User: The target is the DHHA1 domain-containing protein from a Marinimicrobia bacterium.

Target sequence: MGNILSNLTFECDNELAWFIIDKSTLDECDSTPEEVGGLTDFVRTIRGVEVALMILDSGHDTCRINYRSKGKYIINGIAKTLGGGGHPLAAGAVLEGSMETVLPKVLNETKQSLQEQKYQSK

Starting binder sequence: MTREEVRALLRDYFREVRRRGYTEEIMREVAEKYGLTEENFSEAVEDISPQDLLELAIEVLAELN

Predicted starting complex, target first:
């Protein structure tokens, strides 16, 4: 069993929680990327978390990005900037690139957006 | 909440996602079955670290195959 691949990481004063799922974990679950995306909704329930982010390494130099929000932050704009979209509290994107390339880009866009939204709230 | 109860809740959750597709209501509906809200779920499972909860959720997803 024990091929747990990613640590859950907290940033932005614990409001952002993110984790990585690699291809081997996806294959072990025998699940579609959409089904694995349910993990993101669960992470969103952790105390203090406002936005959950999953980065899935789909193989073939492709990563799937999945966002869930508790409501304080709108994340479909971030997803659209990454080439995807969705609803204000549940959105995603598909990016070409390795995890090494995709992860820092996604994290920077996410953190910047959350900081901008936090600053604009009164 | 015991680890067994958390596992059962997670199983119900992933079954509903697989059956219906994701909707934002599913987590709330499943949590209510166990006497919880989305907001107090983390308090109910404070004895389990967030990392262990993620690992448990992955285990449950894998066993639903």
């Amino acid at each position: 069993m024990g091929n747990i691949l990613s640590n859950l990481t907290f940033e932005c004063d614990n409001e952002l929680a993110w984790f990585i799922i690699d291809k081997s974990t996806l294959d072990e679950c025998d699940s579609t990327p959409e089904e694995v995306g349910g993990l993101t909704d669960f992470v969103r329930t952790i105390r203090g978390v406002e936005v959950a982010l999953m980065i899935l390494d789909s193989g073939h130099d492709t990563c799937r990005i999945n966002y869930r929000s508790k409501g304080k932050y709108i994340i479909n704009g971030i997803a659209k900037t990454l080439g995807g979209g969705g609803h204000p509290l549940a959105a995603g994107a598909v990016l070409e690139g390795s995890m090494e390339t995709v992860l820092p880009k996604v994290l920077n866009e996410t953190k910047q957006s959350l900081q901008e939204q936090k600053y604009q709230s009164k | 909440m015991t680890r067994e109860e958390v596992r059962a809740l997670l199983r119900d959750y992933f079954r509903e996602v697989r059956r219906r597709g994701y909707t934002e209501e599913i987590m709330r509906e499943v949590a209510e079955k166990y006497g919880l809200t989305e907001e107090n779920f983390s308090e109910a499972v404070e004895d389990i670290s967030p990392q262990d909860l993620l690992e448990l959720a992955i285990e449950v997803l894998a066993e639903l195959n």

Advisor: All structures and binding outcomes discussed here are computed predictions, not measurements.

User: What does T23N/L56I do to the binder?

Advisor: The modelled interaction gets stronger, and this variant becomes the parent sequence. Neither loop position 23 nor position 56 in helix 4 holds a steady contact with the target before or after, so the contacts leave the gain unexplained.

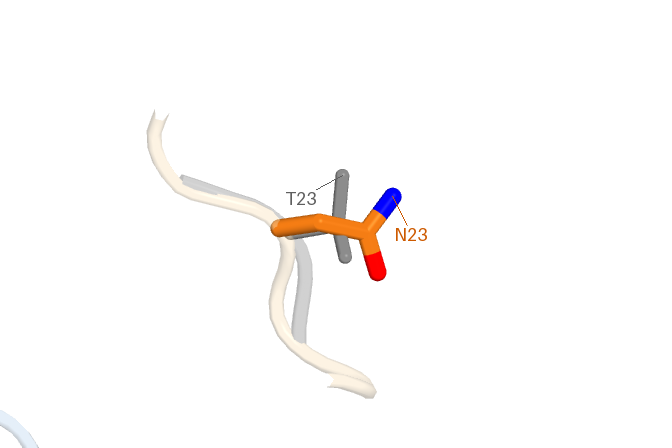
Close-up of T23N, with the old side chain gray and the new one orange; target residues, blue in these close-ups, are too distant to appear here. Dashes in these pictures mark polar contacts in a single prediction; the discussion ignores those that don't recur across predictions.

User: What about E43D/Q51T?

Advisor: This weakens the modelled interaction, so the parent sequence stays. In helix 3, D43 preserves the salt bridge to the target's R47. In helix 4, Q51 hydrogen-bonds to the target's backbone at S6 and L8 and rests against N7, whereas T51 only grazes L5 and L8. Threonine may be too short to reach that backbone.

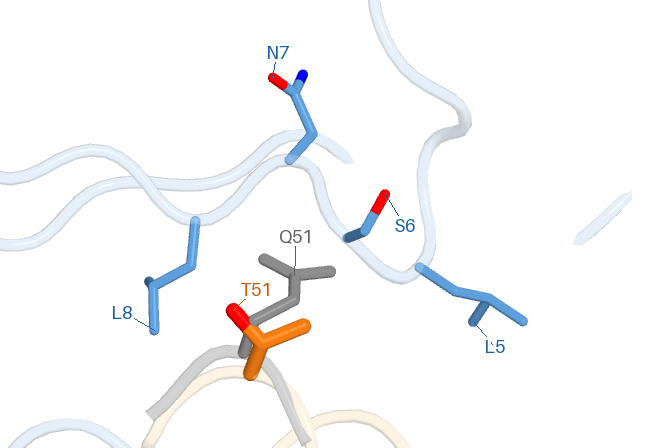
Q51T beside target residues L5, S6, N7 and L8.

User: How does E46I/A57S fare?

Advisor: The modelled interaction is much weaker, and the pair is dropped. In the parent sequence, loop residue E46 pairs with the target's R47, and A57 in helix 4 lies against the target's F42. The variant cannot be placed reliably. Removing the charge or putting a hydroxyl beside the aromatic ring could each contribute.

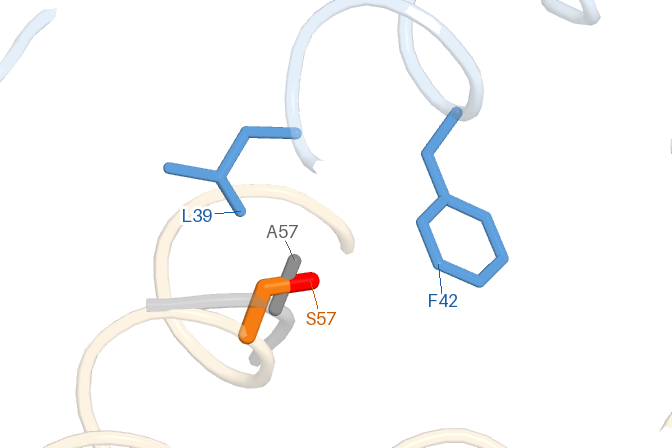
A57S with target residues L39 and F42.

User: And Y22K/A62L?

Advisor: The modelled interaction weakens, and neither substitution is kept. Loop residue Y22 hydrogen-bonds to the target's D41 and packs against D41 and R68; K22 instead puts a positive charge near R68, which probably repels it. In helix 4, L62 touches the target's E28 as well as C29. However, binder E38 loses its salt bridge to target R44, and binder L61 loses contact with target S31 and V36.

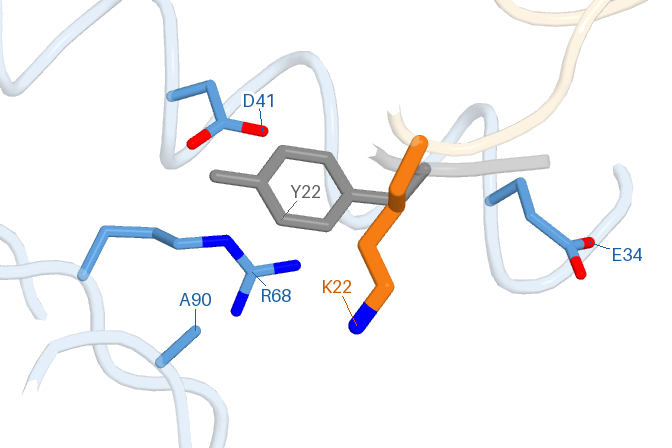
Y22K among target residues E34, D41, R68 and A90.

User: What happens with F14M/E46N?

Advisor: The result is a weaker modelled interaction, leaving the parent sequence unchanged. F14 in helix 1 covers the target's G38 and L39, while M14 reaches only L39, and binder V17 loses contact with target E35. A flat ring may suit the surface over glycine better than a flexible chain. N46 also trades the salt bridge with target R47 for a hydrogen bond.

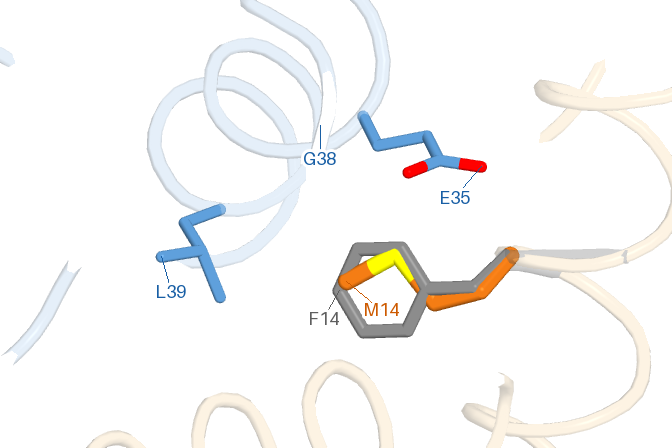
F14M near target residues E35, G38 and L39.

User: What does L10K/F41Y do?

Advisor: It weakens the modelled interaction sharply and is discarded. L10 in helix 1 and F41 in helix 3 both press against the target's F42, and the variant has no dependable binding position. Bringing a charge and a hydroxyl into this hydrophobic cluster is a plausible cause.

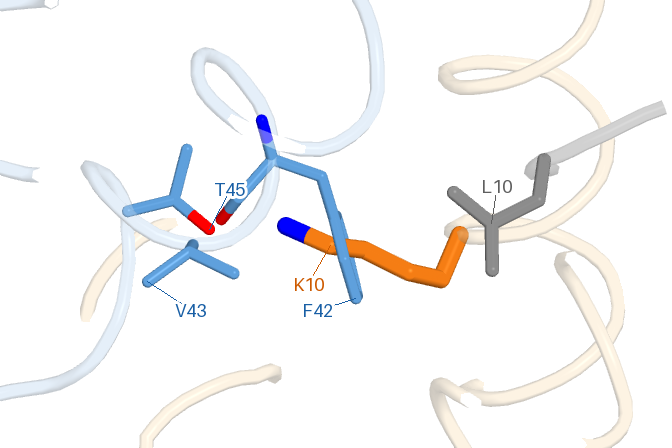
L10K, with the variant overlaid on the earlier design's pose, beside target residues F42, V43 and T45.

User: How about A31L/E46Y?

Advisor: The modelled interaction becomes much stronger, making this the new parent sequence. Y46 packs against the target's R47 in place of the salt bridge, and aromatic rings often sit well against arginine. Position 31 in helix 2 has no lasting target contact with either side chain, though leucine might stabilize the binder's fold. Neither substitution can be credited alone.

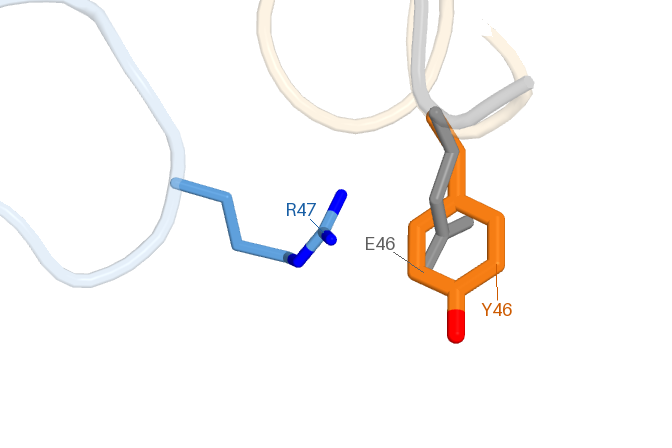
E46Y next to target residue R47.

User: What comes of Y22K/E55R?

Advisor: The modelled interaction gets weaker, so both are left behind. K22 forms a salt bridge with the target's D41, but gives up tyrosine's hydrogen bonds and packing with D41 and R68, along with a backbone hydrogen bond to the target's E34. Position 55 in helix 4 only brushes the target's N-terminal loop either way. Both Y22K variants do worse, suggesting that lysine replaces the ring poorly, though it is never tested alone.

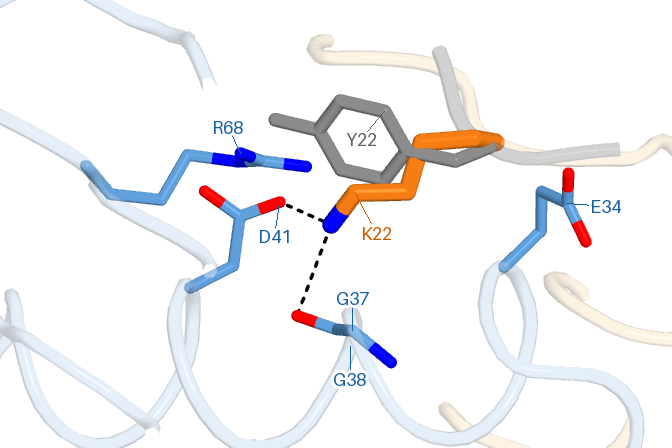
Y22K with target residues E34, G37, G38, D41 and R68.

User: And M27D/E55M?

Advisor: Here the modelled interaction weakens greatly, and the parent sequence stands. M27 in helix 2 normally packs against the target's F42 and T45, while E55 hardly meets the target. The variant's placement is too uncertain to read contacts from, but a carboxylate beside F42 seems the likelier problem.

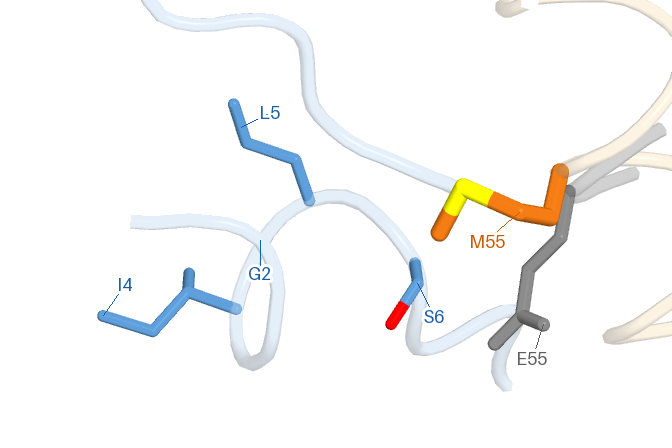
E55M near target residues G2, I4, L5 and S6.

User: What does Y46D/A62I give?

Advisor: A stronger modelled interaction, and both substitutions enter the parent sequence. D46 restores a salt bridge with the target's R47, and the larger I62 reaches the target's E28 while keeping C29. Either may help, despite the loss of binder Y22's hydrogen bond to target D41 and binder N65's packing on target C29.

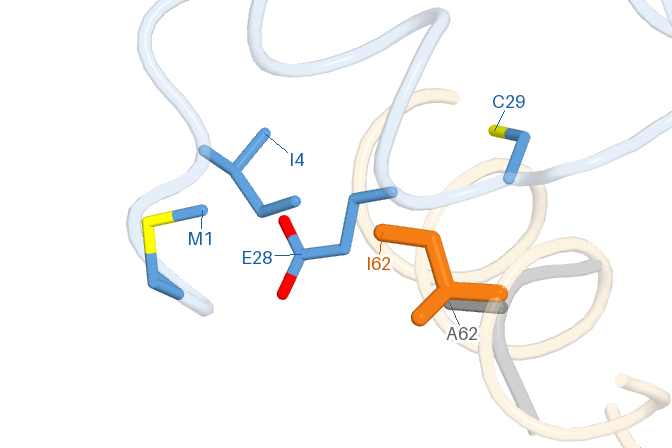
A62I with target residues M1, I4, E28 and C29.

User: What about Q51W/L61F?

Advisor: The modelled interaction weakens, and the variant is set aside. W51 adds packing against the target's L8 and F10 and keeps the hydrogen bond to L8's backbone, but loses the one to S6. In helix 4, F61 gains the target's L26 and S31 while leaving L39. Binder N65 regains target C29, and binder I62 loses target E28. The bulky rings may displace useful contacts as they make new ones.

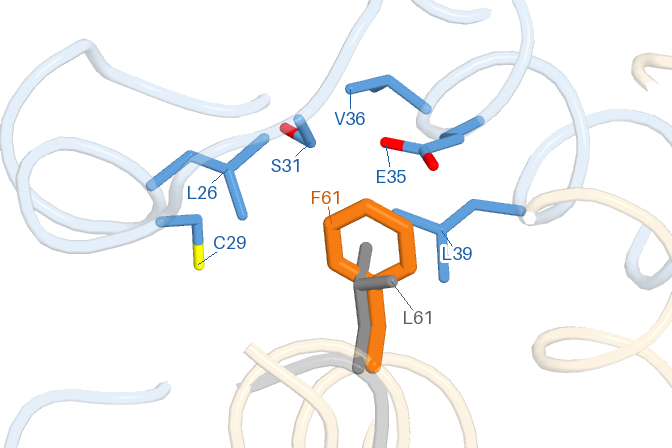
L61F among target residues L26, C29, S31, E35, V36 and L39.

User: How does E43D/L53M turn out?

Advisor: The modelled interaction is far weaker, so neither is carried forward. D43 makes a salt bridge with the target's R47, which E43 only skims in this parent sequence. In helix 4, L53 spans the target's F42 and I46, but M53 retains only F42. Branched leucine may fill that space better, although E43D appears in both this and an earlier unfavorable variant and could share the blame.

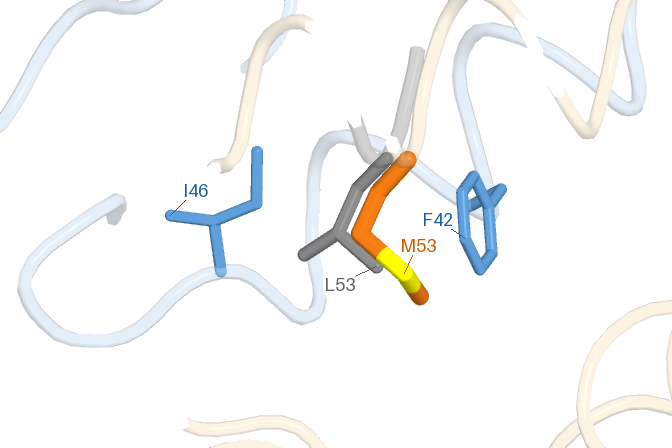
L53M beside target residues F42 and I46.

User: What is the effect of V6L/I58D?

Advisor: It greatly weakens the modelled interaction and is not kept. I58 in helix 4 nestles against the target's I4, I21 and L39; D58 keeps only I4, adding a hydrogen bond to its backbone. A charge in this hydrophobic patch is probably costly. In helix 1, L6 loses valine's faint contact with target F42. Other contacts shift too: binder Y22 and M27 gain some with target D41, while binder F14 loses target G38 and binder Q51 loses target S6.

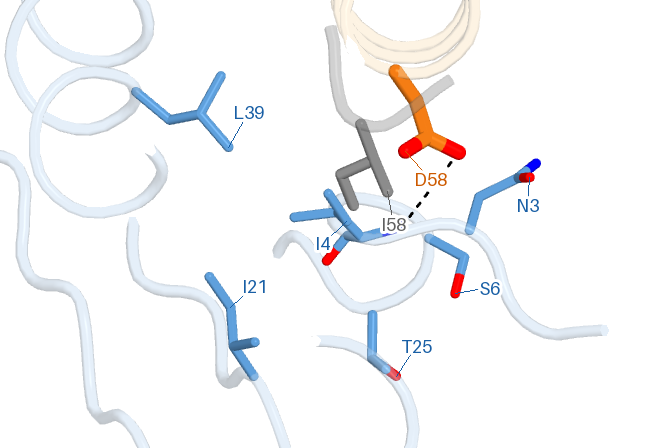
I58D with target residues N3, I4, S6, I21, T25 and L39.

User: And R18K/E59M?

Advisor: The modelled interaction is essentially unchanged, and the parent sequence remains. K18 in helix 1 still packs against the target's E35 but lacks arginine's salt bridge. M59 in helix 4 touches the target's I4, as glutamate does. The salt bridge may matter little, unless methionine offsets its loss.

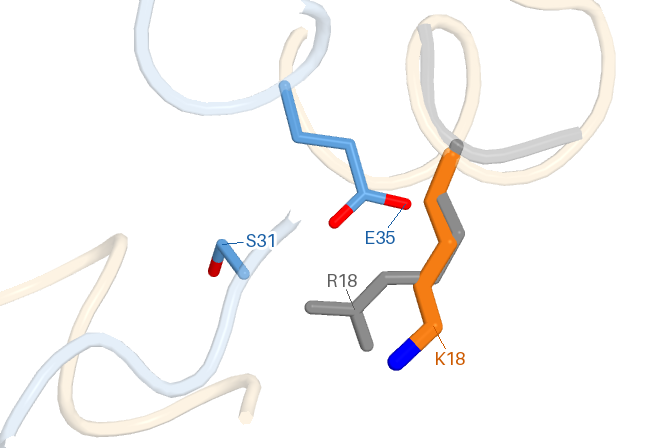
R18K near target residues S31 and E35.

User: What happens with Y13W/E59Q?

Advisor: The modelled interaction falls steeply, and the pair is rejected. Y13 in helix 1 lies over the target's G38 and hydrogen-bonds to D41. W13 instead packs against D41 and F42, losing both original interactions, perhaps because it is larger and has no hydroxyl. Q59 also loses steady contact with the target's I4.

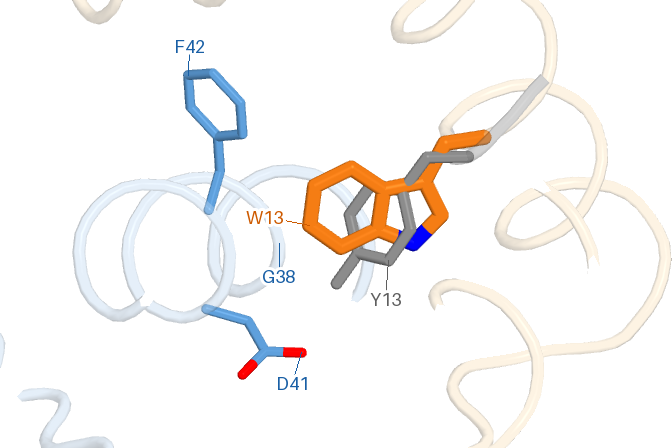
Y13W with target residues G38, D41 and F42.

User: How about D46N/I62Y?

Advisor: This makes the modelled interaction weaker, so the parent sequence holds. N46 hydrogen-bonds to and packs against the target's R47, but cannot form a salt bridge. Y62 adds the target's M1 to E28 and C29, and binder Y22, P50 and N65 also gain contacts. Neutralizing position 46 may outweigh these gains, but tyrosine's success there shows that charge is not essential, and Y62 could be responsible.

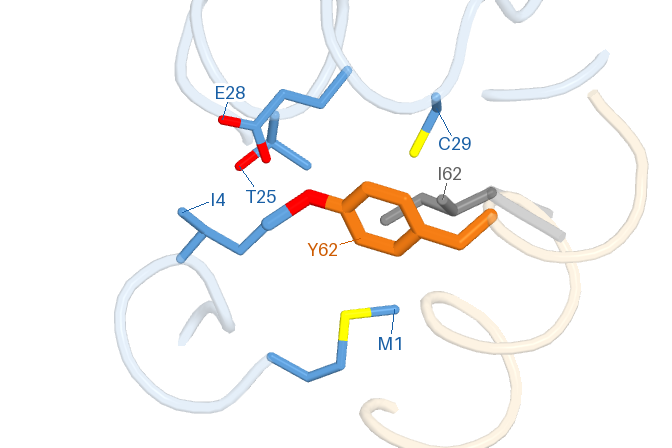
I62Y among target residues M1, I4, T25, E28 and C29.

User: What does L10D/E59D do?

Advisor: The modelled interaction gets much weaker, and neither substitution stays. D10 still touches the target's F42, but the surrounding binder residues rearrange: L9, Y13 and F14 pick up that ring while F41, L53 and A57 lose it. D59 also loses the target's I4. As with L10K, a charge at position 10 plausibly disrupts the hydrophobic cluster.

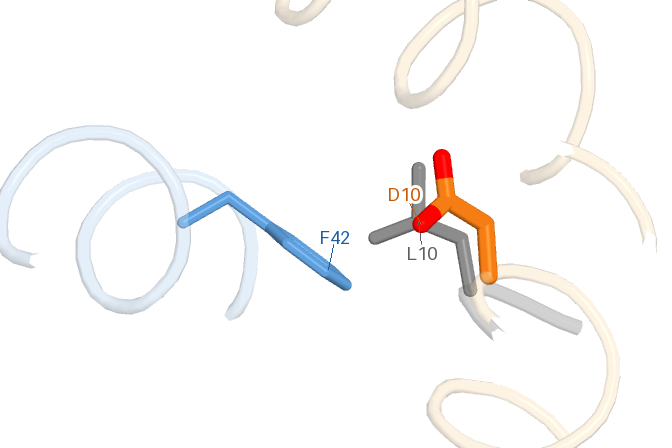
L10D beside target residue F42.

User: Which design is best overall?

Advisor: The one carrying T23N/A31L/E46D/L56I/A62I relative to the start. Its modelled interaction is much stronger than the starting design's, and its interface is predicted with confidence.

Final binder sequence: MTREEVRALLRDYFREVRRRGYNEEIMREVLEKYGLTEENFSEAVDDISPQDLLEIAIEVLIELN

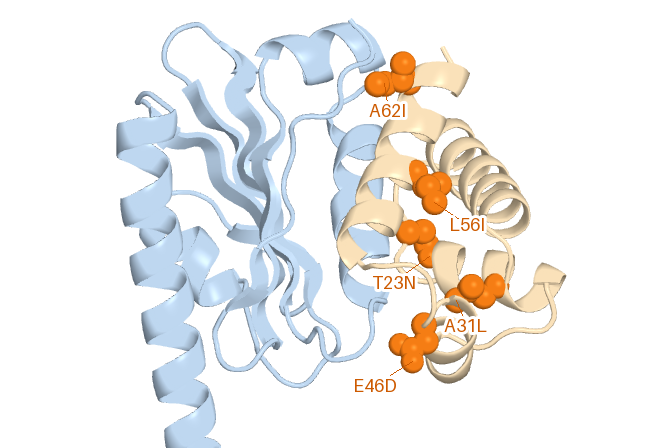
The whole final complex, with the target pale blue, the binder pale orange and the side chains that differ from the start as orange spheres.

User: What does this target want from a binder?

Advisor: The predictions favor hydrophobic side chains around the target's F42, supplied by binder L10, M27, F41, L53 and A57. Helix 4 extends this surface: P50 meets target F10 and I46, L54 meets L8 and F19, I58 meets I4, I21 and L39, and L61 and I62 meet C29.

Aromatic binder residues Y13, F14 and Y22 suit the target's stretch from E34 to D41, and binder Q51 reaches the target's backbone at S6 and L8. Opposite target R47, the better designs carry aspartate or tyrosine at position 46. Binder N23, L31 and I56 accompany gains without steadily touching the target.

The predictions argue against charges at binder positions 10, 27 and 58, lysine at 22, and larger rings at 13, 51, 61 and 62, where added bulk brings no predicted gain. Because every variant changes two positions, these preferences remain inferences.